# Design review: a minibinder for a Gfo/Idh/MocA-like oxidoreductase domain

The starting design is a 67-residue minibinder that meets its target, a bacterial Gfo/Idh/MocA-like oxidoreductase C-terminal domain-containing protein, with both helix and strand.

Target: MAEGKPIISSSGMRFAKEFAPYHGATHEFGALRTVFATMAKKWETYGIHALESIYPIVGPGFVSVRNTGTYERNVVHLKHSRGIDVVITTTADQIGGSGFITLAGTEGGVTLRSQDTYTAFKAQLESYVGFLRTGTPPVPFAQTRELMQLVIAGIESREAGGAEILLSSFGA

Starting design: HRTTVEDVFAKFARKLARARRERRPLMPMVAAYIDDQGRKRLIVDMQIGDDPVEVIDFEVTQEELDQ

Predicted complex (target, then binder):
């Protein structure tokens, strides 16, 4: 590990116990088709919380991002290589609904809520203590890189009037 | 008096109670790094809503790692 040692970070939403049974896009829904999530505040600061809430469910392999909203009210459509449409909103003055996600597939669906925030934070902090103990990152670095690209693409799309931004445009 | 992992849990519990009372979001971020002196550190962000950013950057001691 040379200069500029990597900093490993994640949102507490990744550790919500209410979402954990659905990690890995399980067969409960047949083929997963649609994922919705909402968050307060702005895409730049809270988009990552929405992304991390659903990323363990759909897995890596996003293809493109289109943000047709505004700085204060983002409406982000993310296409996944597994044929999943992910829609995330962030709304600067939203009071309720942060941490709500909806999963819908060919054989069923569910709406989930992050409710036990303390347990999620405990799991999050313990995971990072574990990383310091063992050197094993909780999430592969390639996935963290993709998540960063998704946040950036959502900003670029909004600034380009809602143009679709391909993740391949960031290179390998 | 240095910040411990237990101190951070206690502070988070208080912040969570306040966030729920005020019906505002609390979405913690955690980061880990090794500083230029080799010390293992955590950074925890516990910002409620649009309040000023509140970040705790602290060393995790070997004793805490061994627990």
């Amino acid at each position: 590990m040379a200069e500029g040692k990597p900093i490993i970070s994640s949102s507490g939403m990744r550790f919500a116990k209410e979402f954990a049974p659905y990690h890995g896009a399980t067969h409960e829904f047949g083929a997963l088709r649609t994922v919705f999530a909402t968050m307060a505040k702005k895409w730049e600061t809270y988009g990552i919380h929405a992304l991390e809430s659903i990323y363990p469910i759909v897995g890596p392999g996003f293809v493109s991002v289109r943000n047709t909203g505004t700085y204060e009210r983002n409406v982000v459509h993310l296409k996944h290589s597994r044929g999943i449409d992910v829609v995330i909103t962030t709304t600067a003055d939203q009071i309720g609904g942060s941490g709500f996600i909806t999963l819908a597939g060919t054989e069923g669906g569910v709406t989930l809520r992050s409710q036990d925030t303390y347990t999620a934070f405990k799991a999050q902090l313990e995971s990072y203590v574990g990383f310091l103990r063992t050197g094993t990152p909780p999430v592969p670095f390639a996935q963290t890189r993709e998540l960063m690209q998704l946040v950036i693409a959502g900003i670029e799309s909004r600034e380009a009037g809602g143009a679709e931004i391909l993740l391949s445009s960031f290179g390998a | 008096h240095r910040t411990t992992v237990e101190d951070v849990f206690a502070k988070f519990a208080r912040k969570l109670a306040r966030a729920r009372r005020e019906r505002r979001p609390l979405m913690p971020m955690v980061a880990a790094y090794i500083d230029d002196q080799g010390r293992k550190r955590l950074i925890v962000d516990m910002q409620i809503g649009d309040d000023p950013v509140e970040v705790i950057d602290f060393e995790v001691t070997q004793e805490e790692l061994d627990q």

The binder's first strand pairs with the target's backbone at Ile8, Ser10 and Gly12. Its first helix and second strand cover a target helix bearing Tyr118, Phe121, Leu125, Tyr128 and Leu132, while binder Met27 sits among target Met13, Met39, Tyr46 and His49.

Every structure and outcome here comes from computer prediction, with nothing measured in an assay. All mutations are in the binder, and each mutant is made from, and compared with, the best design so far.

## Mutant 1

Arginine 23 to tyrosine changes a loop residue that grazes target Ile95, and alanine 31 to tryptophan a first-strand residue against target Ser9. Predicted affinity falls. Tyr23 still only grazes Ile95. Trp31 adds target Pro6, but binder Val30 loses target Leu125, so the bulky ring may unsettle the strand.

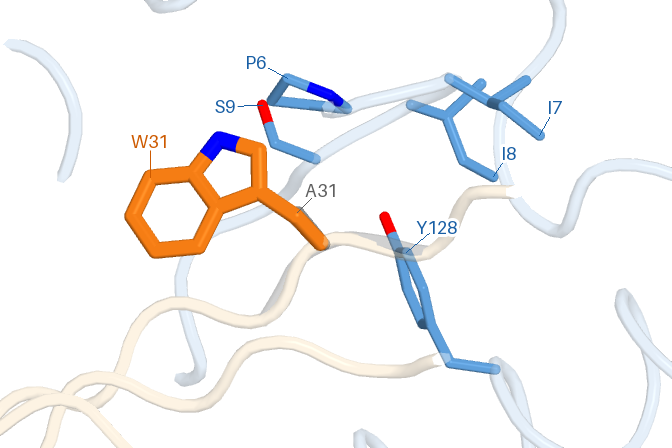
Alanine 31 (gray) to tryptophan (orange), with target residues including Pro6 and Ser9 in blue. Dashes in these pictures mark polar contacts in a single prediction; the discussion ignores those that don't recur across predictions.

## Mutant 2

Methionine 29 to arginine replaces a first-strand contact with target Ser10, Ser11 and His49. Arginine 41 to tyrosine alters a second-strand residue brushing target Leu132. The mutant ranks lower. Arg29 hydrogen-bonds to Ser9 and keeps His49, while Tyr41 adds nothing. The new bond may not repay two losses: binder Pro28's hydrogen bond to target Gln124 and binder Leu42's contact with target Leu125.

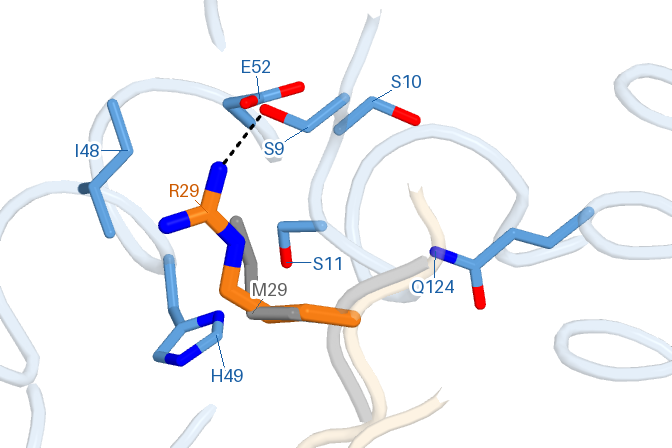
Methionine 29 to arginine, near target Ser9, Ser10, Ser11 and His49.

## Mutant 3

Phenylalanine 12 to leucine shrinks a helix residue covering target Thr117, Tyr118 and Phe121. Methionine 27 to aspartate changes the side chain among target Met13, Met39 and Tyr46, and isoleucine 34 to valine trims one near target Lys5. The predicted loss is large, and no reliable complex emerges. Burying a charge in that largely hydrophobic pocket is a plausible cause, though not an isolated one.

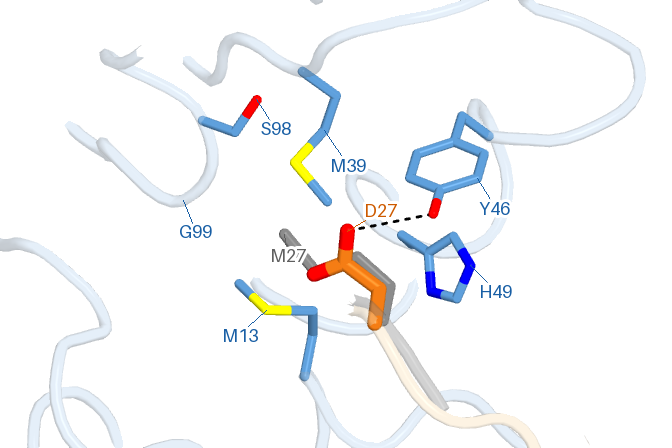
Methionine 27 to aspartate, among target Met13, Met39, Tyr46 and His49.

## Mutant 4

This mutant combines phenylalanine 12 to asparagine, beside target Tyr118 and Phe121; methionine 29 to isoleucine, beside target Ser10 and His49; and leucine 42 to aspartate, on the second strand against target Leu125, Tyr128 and Leu132. It ranks far lower and cannot be placed with confidence. Two hydrophobic contacts turn polar, which probably suits the oily target helix poorly.

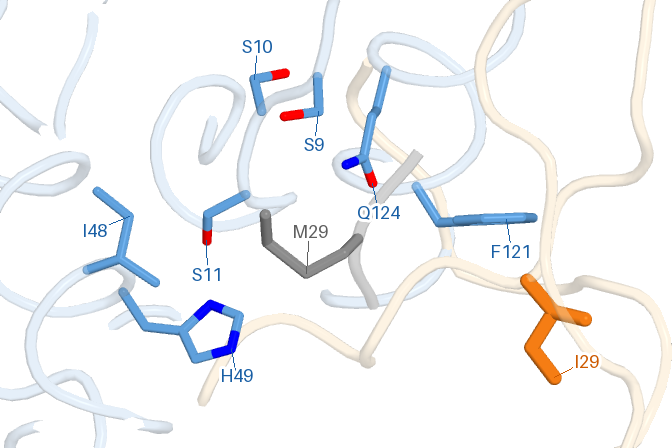
Methionine 29 to isoleucine, laid onto the earlier design's pose near target Ser10, Ser11 and His49.

## Mutant 5

Phenylalanine 12 to methionine and leucine 16 to phenylalanine reshape the helix face over target Thr117 and Tyr118. They come with methionine 29 to tyrosine, by target His49, and leucine 42 to valine, by target Tyr128. Predicted affinity falls steeply, leaving the binder's position uncertain. The side chains stay largely hydrophobic, suggesting that shape matters too.

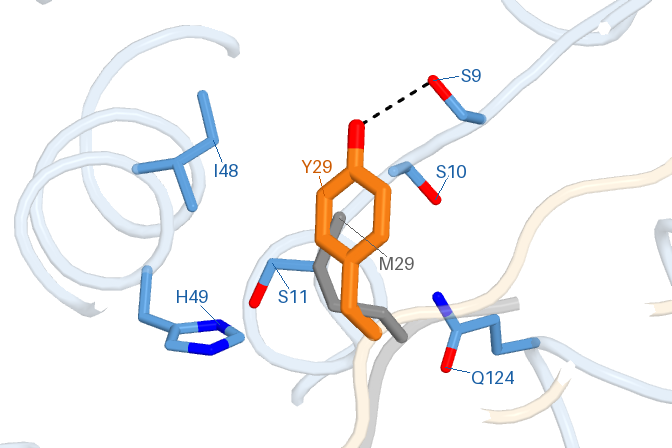
Methionine 29 to tyrosine, near target Ser10, Ser11 and His49.

## Mutant 6

Alanine 32 to serine alters a first-strand residue that pairs with target Ile8 and touches Phe131 and Leu132. Leucine 42 to glutamate changes the contact with target Leu125, Tyr128 and Leu132. A large predicted loss follows, and the binder shifts. Ser32 makes backbone hydrogen bonds with Ile7 and Ile8, and Glu42 hydrogen-bonds to Tyr128, but both give up their hydrophobic contacts. Polar bonds seem a poor substitute here.

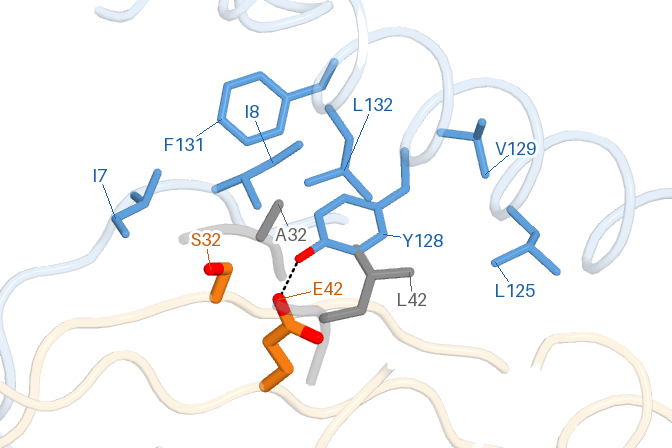
Alanine 32 to serine and leucine 42 to glutamate, with target Ile8, Tyr128, Phe131 and Leu132.

## Mutant 7

Proline 28 to serine changes a first-strand residue that touches target Phe121 and hydrogen-bonds through its backbone to Gly12 and Gln124. Alongside are leucine 42 to alanine, facing target Tyr128, and methionine 46 to arginine, at the edge of Phe121. The mutant ranks far lower, without a dependable placement. Ala42 may leave a cavity, and Arg46 could bring charge to a hydrophobic surface.

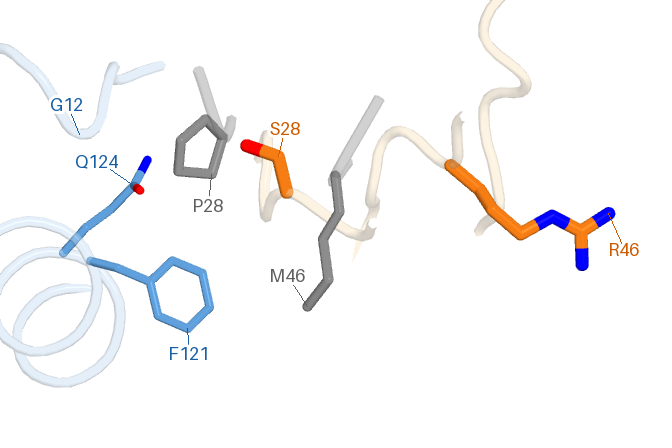
Proline 28 to serine and methionine 46 to arginine, near target Gly12, Phe121 and Gln124.

## Mutant 8

Valine 8 to leucine lengthens a helix residue against target Phe121 and Leu125. Glutamine 47 to methionine alters a second-strand residue skimming target Lys41 and Tyr46. Predicted affinity rises, and both mutations carry forward.

Met47 settles against Lys41 and Tyr46, plausibly because its nonpolar chain suits the lysine's stem and the ring. Leu8 only brushes target Leu125 and Val129, but the helix contacts redistribute: binder Thr4 and Val5 engage the target, while binder Phe12 loses Thr117 and Tyr118. Either mutation could be responsible.

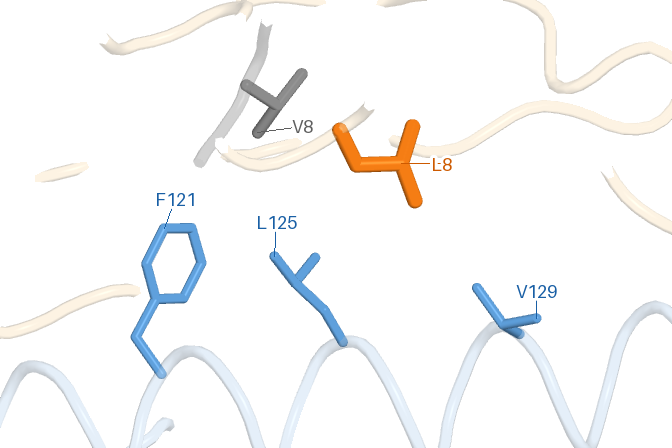
Valine 8 to leucine, with target Phe121, Leu125 and Val129.

## Mutant 9

Arginine 24 to tyrosine and proline 25 to tyrosine alter a loop where Arg24's backbone hydrogen-bonds to target Tyr118 and Pro25 skims target Thr117. Arginine 41 to tryptophan sits at the fringe of target Leu132. The result is a large predicted loss. Tyr25 hydrogen-bonds to target Arg113 and rests on Thr117, but Tyr24 loses the Tyr118 bond, and Trp41 remains peripheral. These contacts hardly explain so steep a fall.

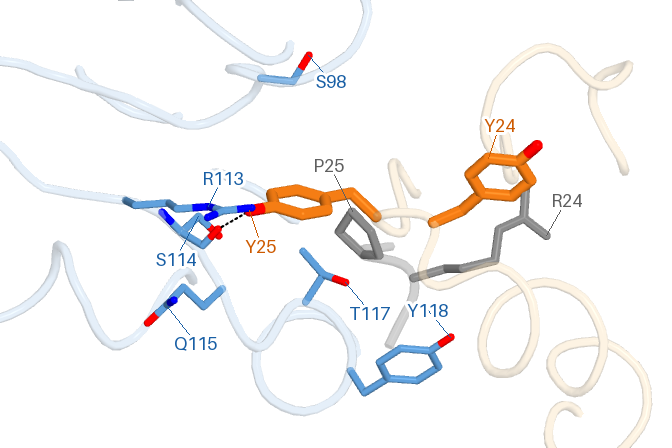
Arginine 24 and proline 25 to tyrosine, near target Arg113, Thr117 and Tyr118.

## Mutant 10

Leucine 8 to alanine shortens a light contact with target Leu125. Valine 30 to phenylalanine enlarges a first-strand residue against target Gln124 and Tyr128. Lysine 40 to tyrosine replaces a second-strand side chain that lies along target Leu132 and hydrogen-bonds to its backbone. Predicted affinity drops sharply, and no trustworthy complex forms. Crowding at 30 or removal of the lysine's bond could each contribute.

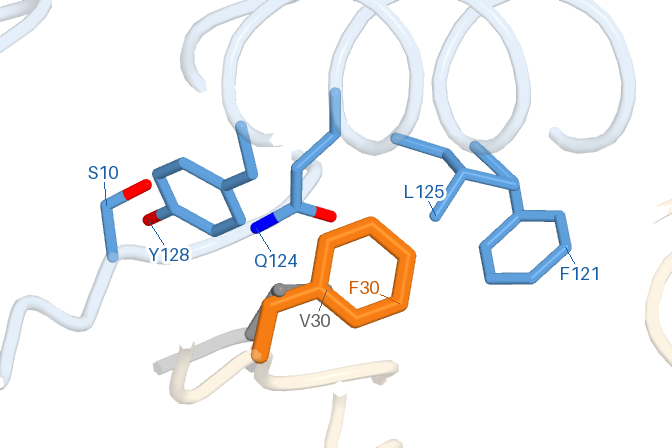
Valine 30 to phenylalanine, near target Ser10, Gln124 and Tyr128.

## Mutant 11

Valine 5 to isoleucine enlarges a helix residue touching target Lys122, Leu125 and Glu126, while lysine 40 to leucine changes the hydrogen-bonding partner of target Leu132. This mutant ranks far lower. Ile5 meets target Val129 instead. Leu40 still touches Leu132 but cannot bond to its backbone, so the lysine's amine may matter, although the altered helix contacts could too.

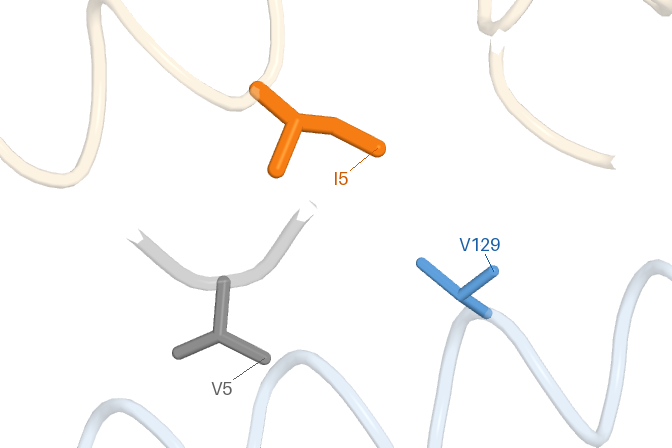
Valine 5 to isoleucine beside target Val129, with the old binder laid onto the new pose.

## Mutant 12

The mutations are threonine 4 to isoleucine, by target Val129; alanine 32 to isoleucine, against target Tyr128 and Phe131; and leucine 65 to serine, on the second helix against target Leu132 and Arg133. Predicted affinity falls far, with the binding geometry unresolved. Ile32 may overfill a tight space, while Ser65 offers little hydrophobic cover.

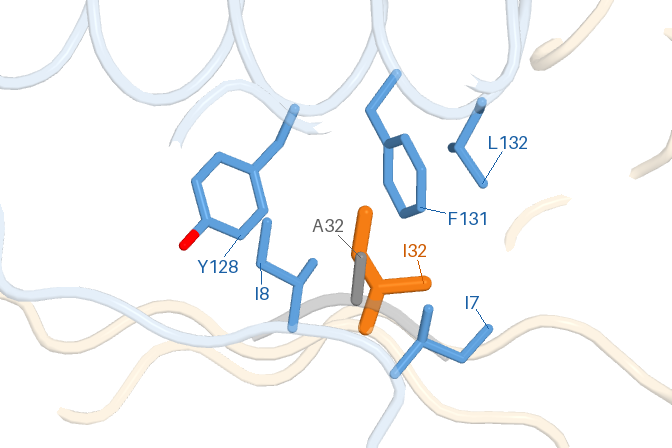
Alanine 32 to isoleucine, with target Ile8, Tyr128 and Phe131.

## Mutant 13

Phenylalanine 9 to serine removes a helix ring from target Phe121, Lys122 and Leu125. Valine 30 to lysine and alanine 32 to leucine both face target Tyr128, and lysine 40 to asparagine shortens the link to target Leu132. The predicted loss is severe, and no placement is convincing. Lost hydrophobic surface, buried charge and crowding are all possible causes.

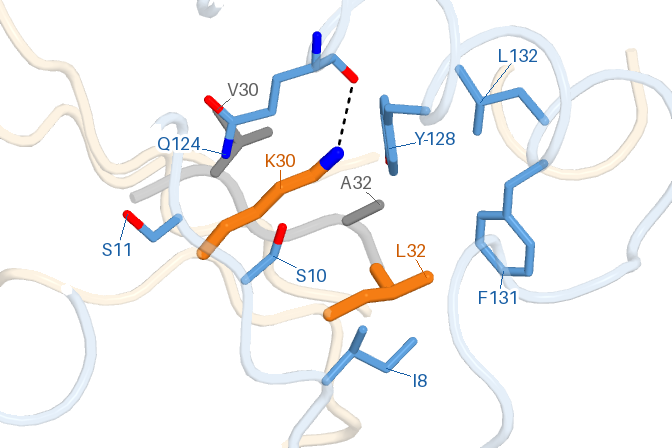
Valine 30 to lysine and alanine 32 to leucine, near target Gln124, Tyr128 and Phe131.

## Mutant 14

Valine 5 to proline, by target Leu125, accompanies glutamate 6 to arginine, which reverses a charge paired with target Lys122. Proline 25 to alanine and glutamine 67 to asparagine alter faint contacts with target Thr117 and Arg133, respectively. The mutant ranks much lower, with no reliable docking. Pro5 may disturb the helix, and Arg6 may repel Lys122.

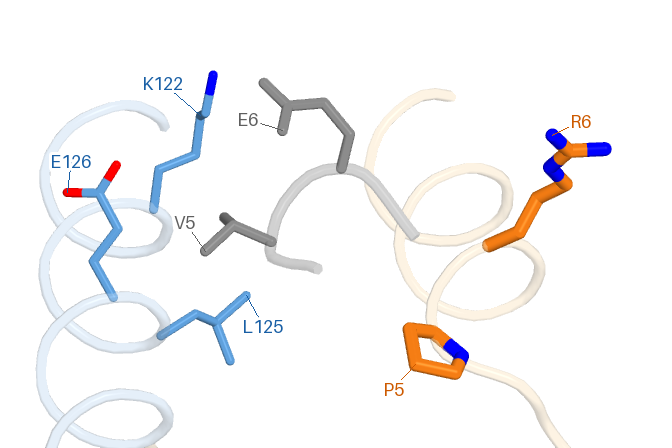
Valine 5 to proline and glutamate 6 to arginine, laid onto the earlier design's pose near target Lys122, Leu125 and Glu126.

## Mutant 15

Phenylalanine 9 to leucine changes the contact with target Phe121, Lys122 and Leu125, and methionine 29 to threonine that with target Ser10, Ser11, Ile48 and His49. Aspartate 36 to glutamate lies near target Lys5; isoleucine 48 to leucine changes a residue with no lasting contact. The outcome is a predicted gain, and all four carry forward.

Leu9 keeps the old partners and adds target Tyr118, which binder Phe12 and Ala13 now touch too. Thr29 and Leu48 make only light contacts, and Glu36 nothing persistent. The smaller, still hydrophobic leucine may seat the helix better, but its effect is not isolated.

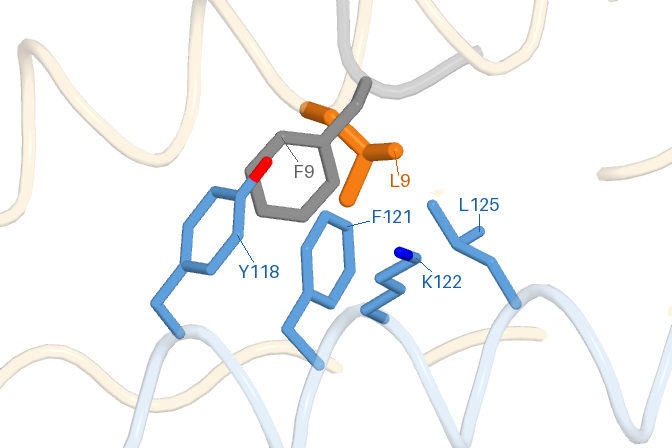
Phenylalanine 9 to leucine, with target Tyr118, Phe121, Lys122 and Leu125.

## Mutant 16

Proline 28 to threonine changes the residue paired with target Gly12 and resting against Phe121. Glutamate 6 to alanine and proline 52 to aspartate affect residues that have no stable target contact at this stage. The mutant ranks higher, and all three are kept.

Thr28 retains both contacts and hydrogen-bonds to target Gln124 through backbone and side chain, although binder Ala32 loses its pairing with target Ile8. Ala6 and Asp52 stay clear of the target. Threonine plausibly helps by combining a hydroxyl with a strand-favoring branch, which the serine in mutant 7 lacks, though neither is tested alone.

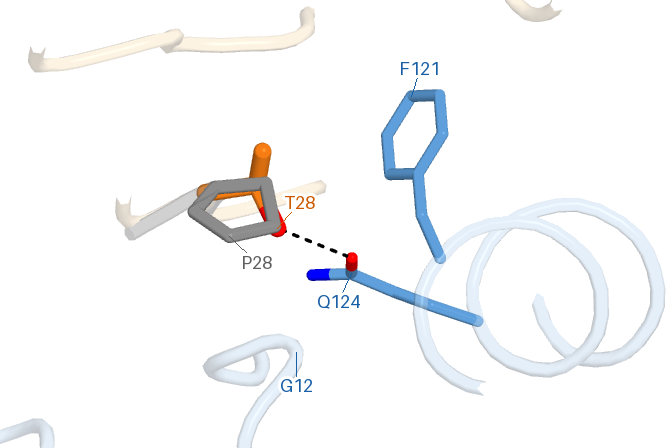
Proline 28 to threonine, with target Gly12, Phe121 and Gln124.

## The best design

Mutant 16, which also carries the mutations of mutants 8 and 15, is the best overall. It ranks far above the start, with a confidently predicted interface.

Final design: HRTTVADLLAKFARKLARARRERRPLMTTVAAYIDEQGRKRLIVDMMLGDDDVEVIDFEVTQEELDQ

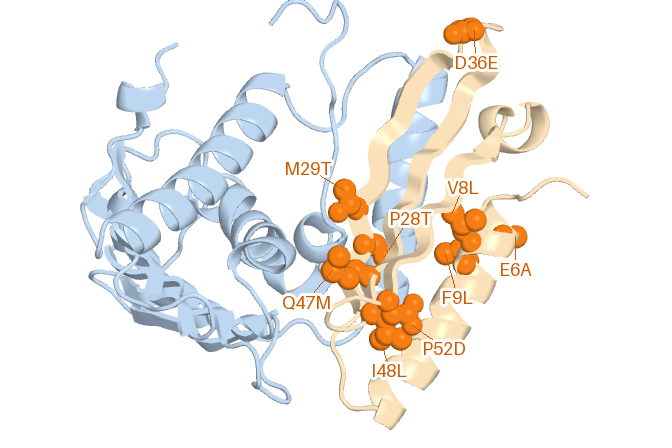
The final complex, with the target pale blue, the binder pale orange and side chains that differ from the start as orange spheres.

## What this target wants

The predictions favor a binder strand paired with target Ser10 and Gly12, beside a hydrophobic face covering the target helix from Tyr118 to Leu132. In the binder, that face uses Leu9, Phe12, Val30, a small Ala32, Leu42 and Leu65. Met27 and Met47 supply flexible nonpolar chains around target Tyr46. Favored polar groups have specific partners: binder Thr28 with target Gln124, and binder Lys40 with the backbone of target Leu132.

The predictions discourage charge at binder positions 27, 30 and 42, extra bulk at 30 and 32, and replacing Phe12, Lys40 or Leu42. Because every mutant combines mutations, these preferences remain inferences.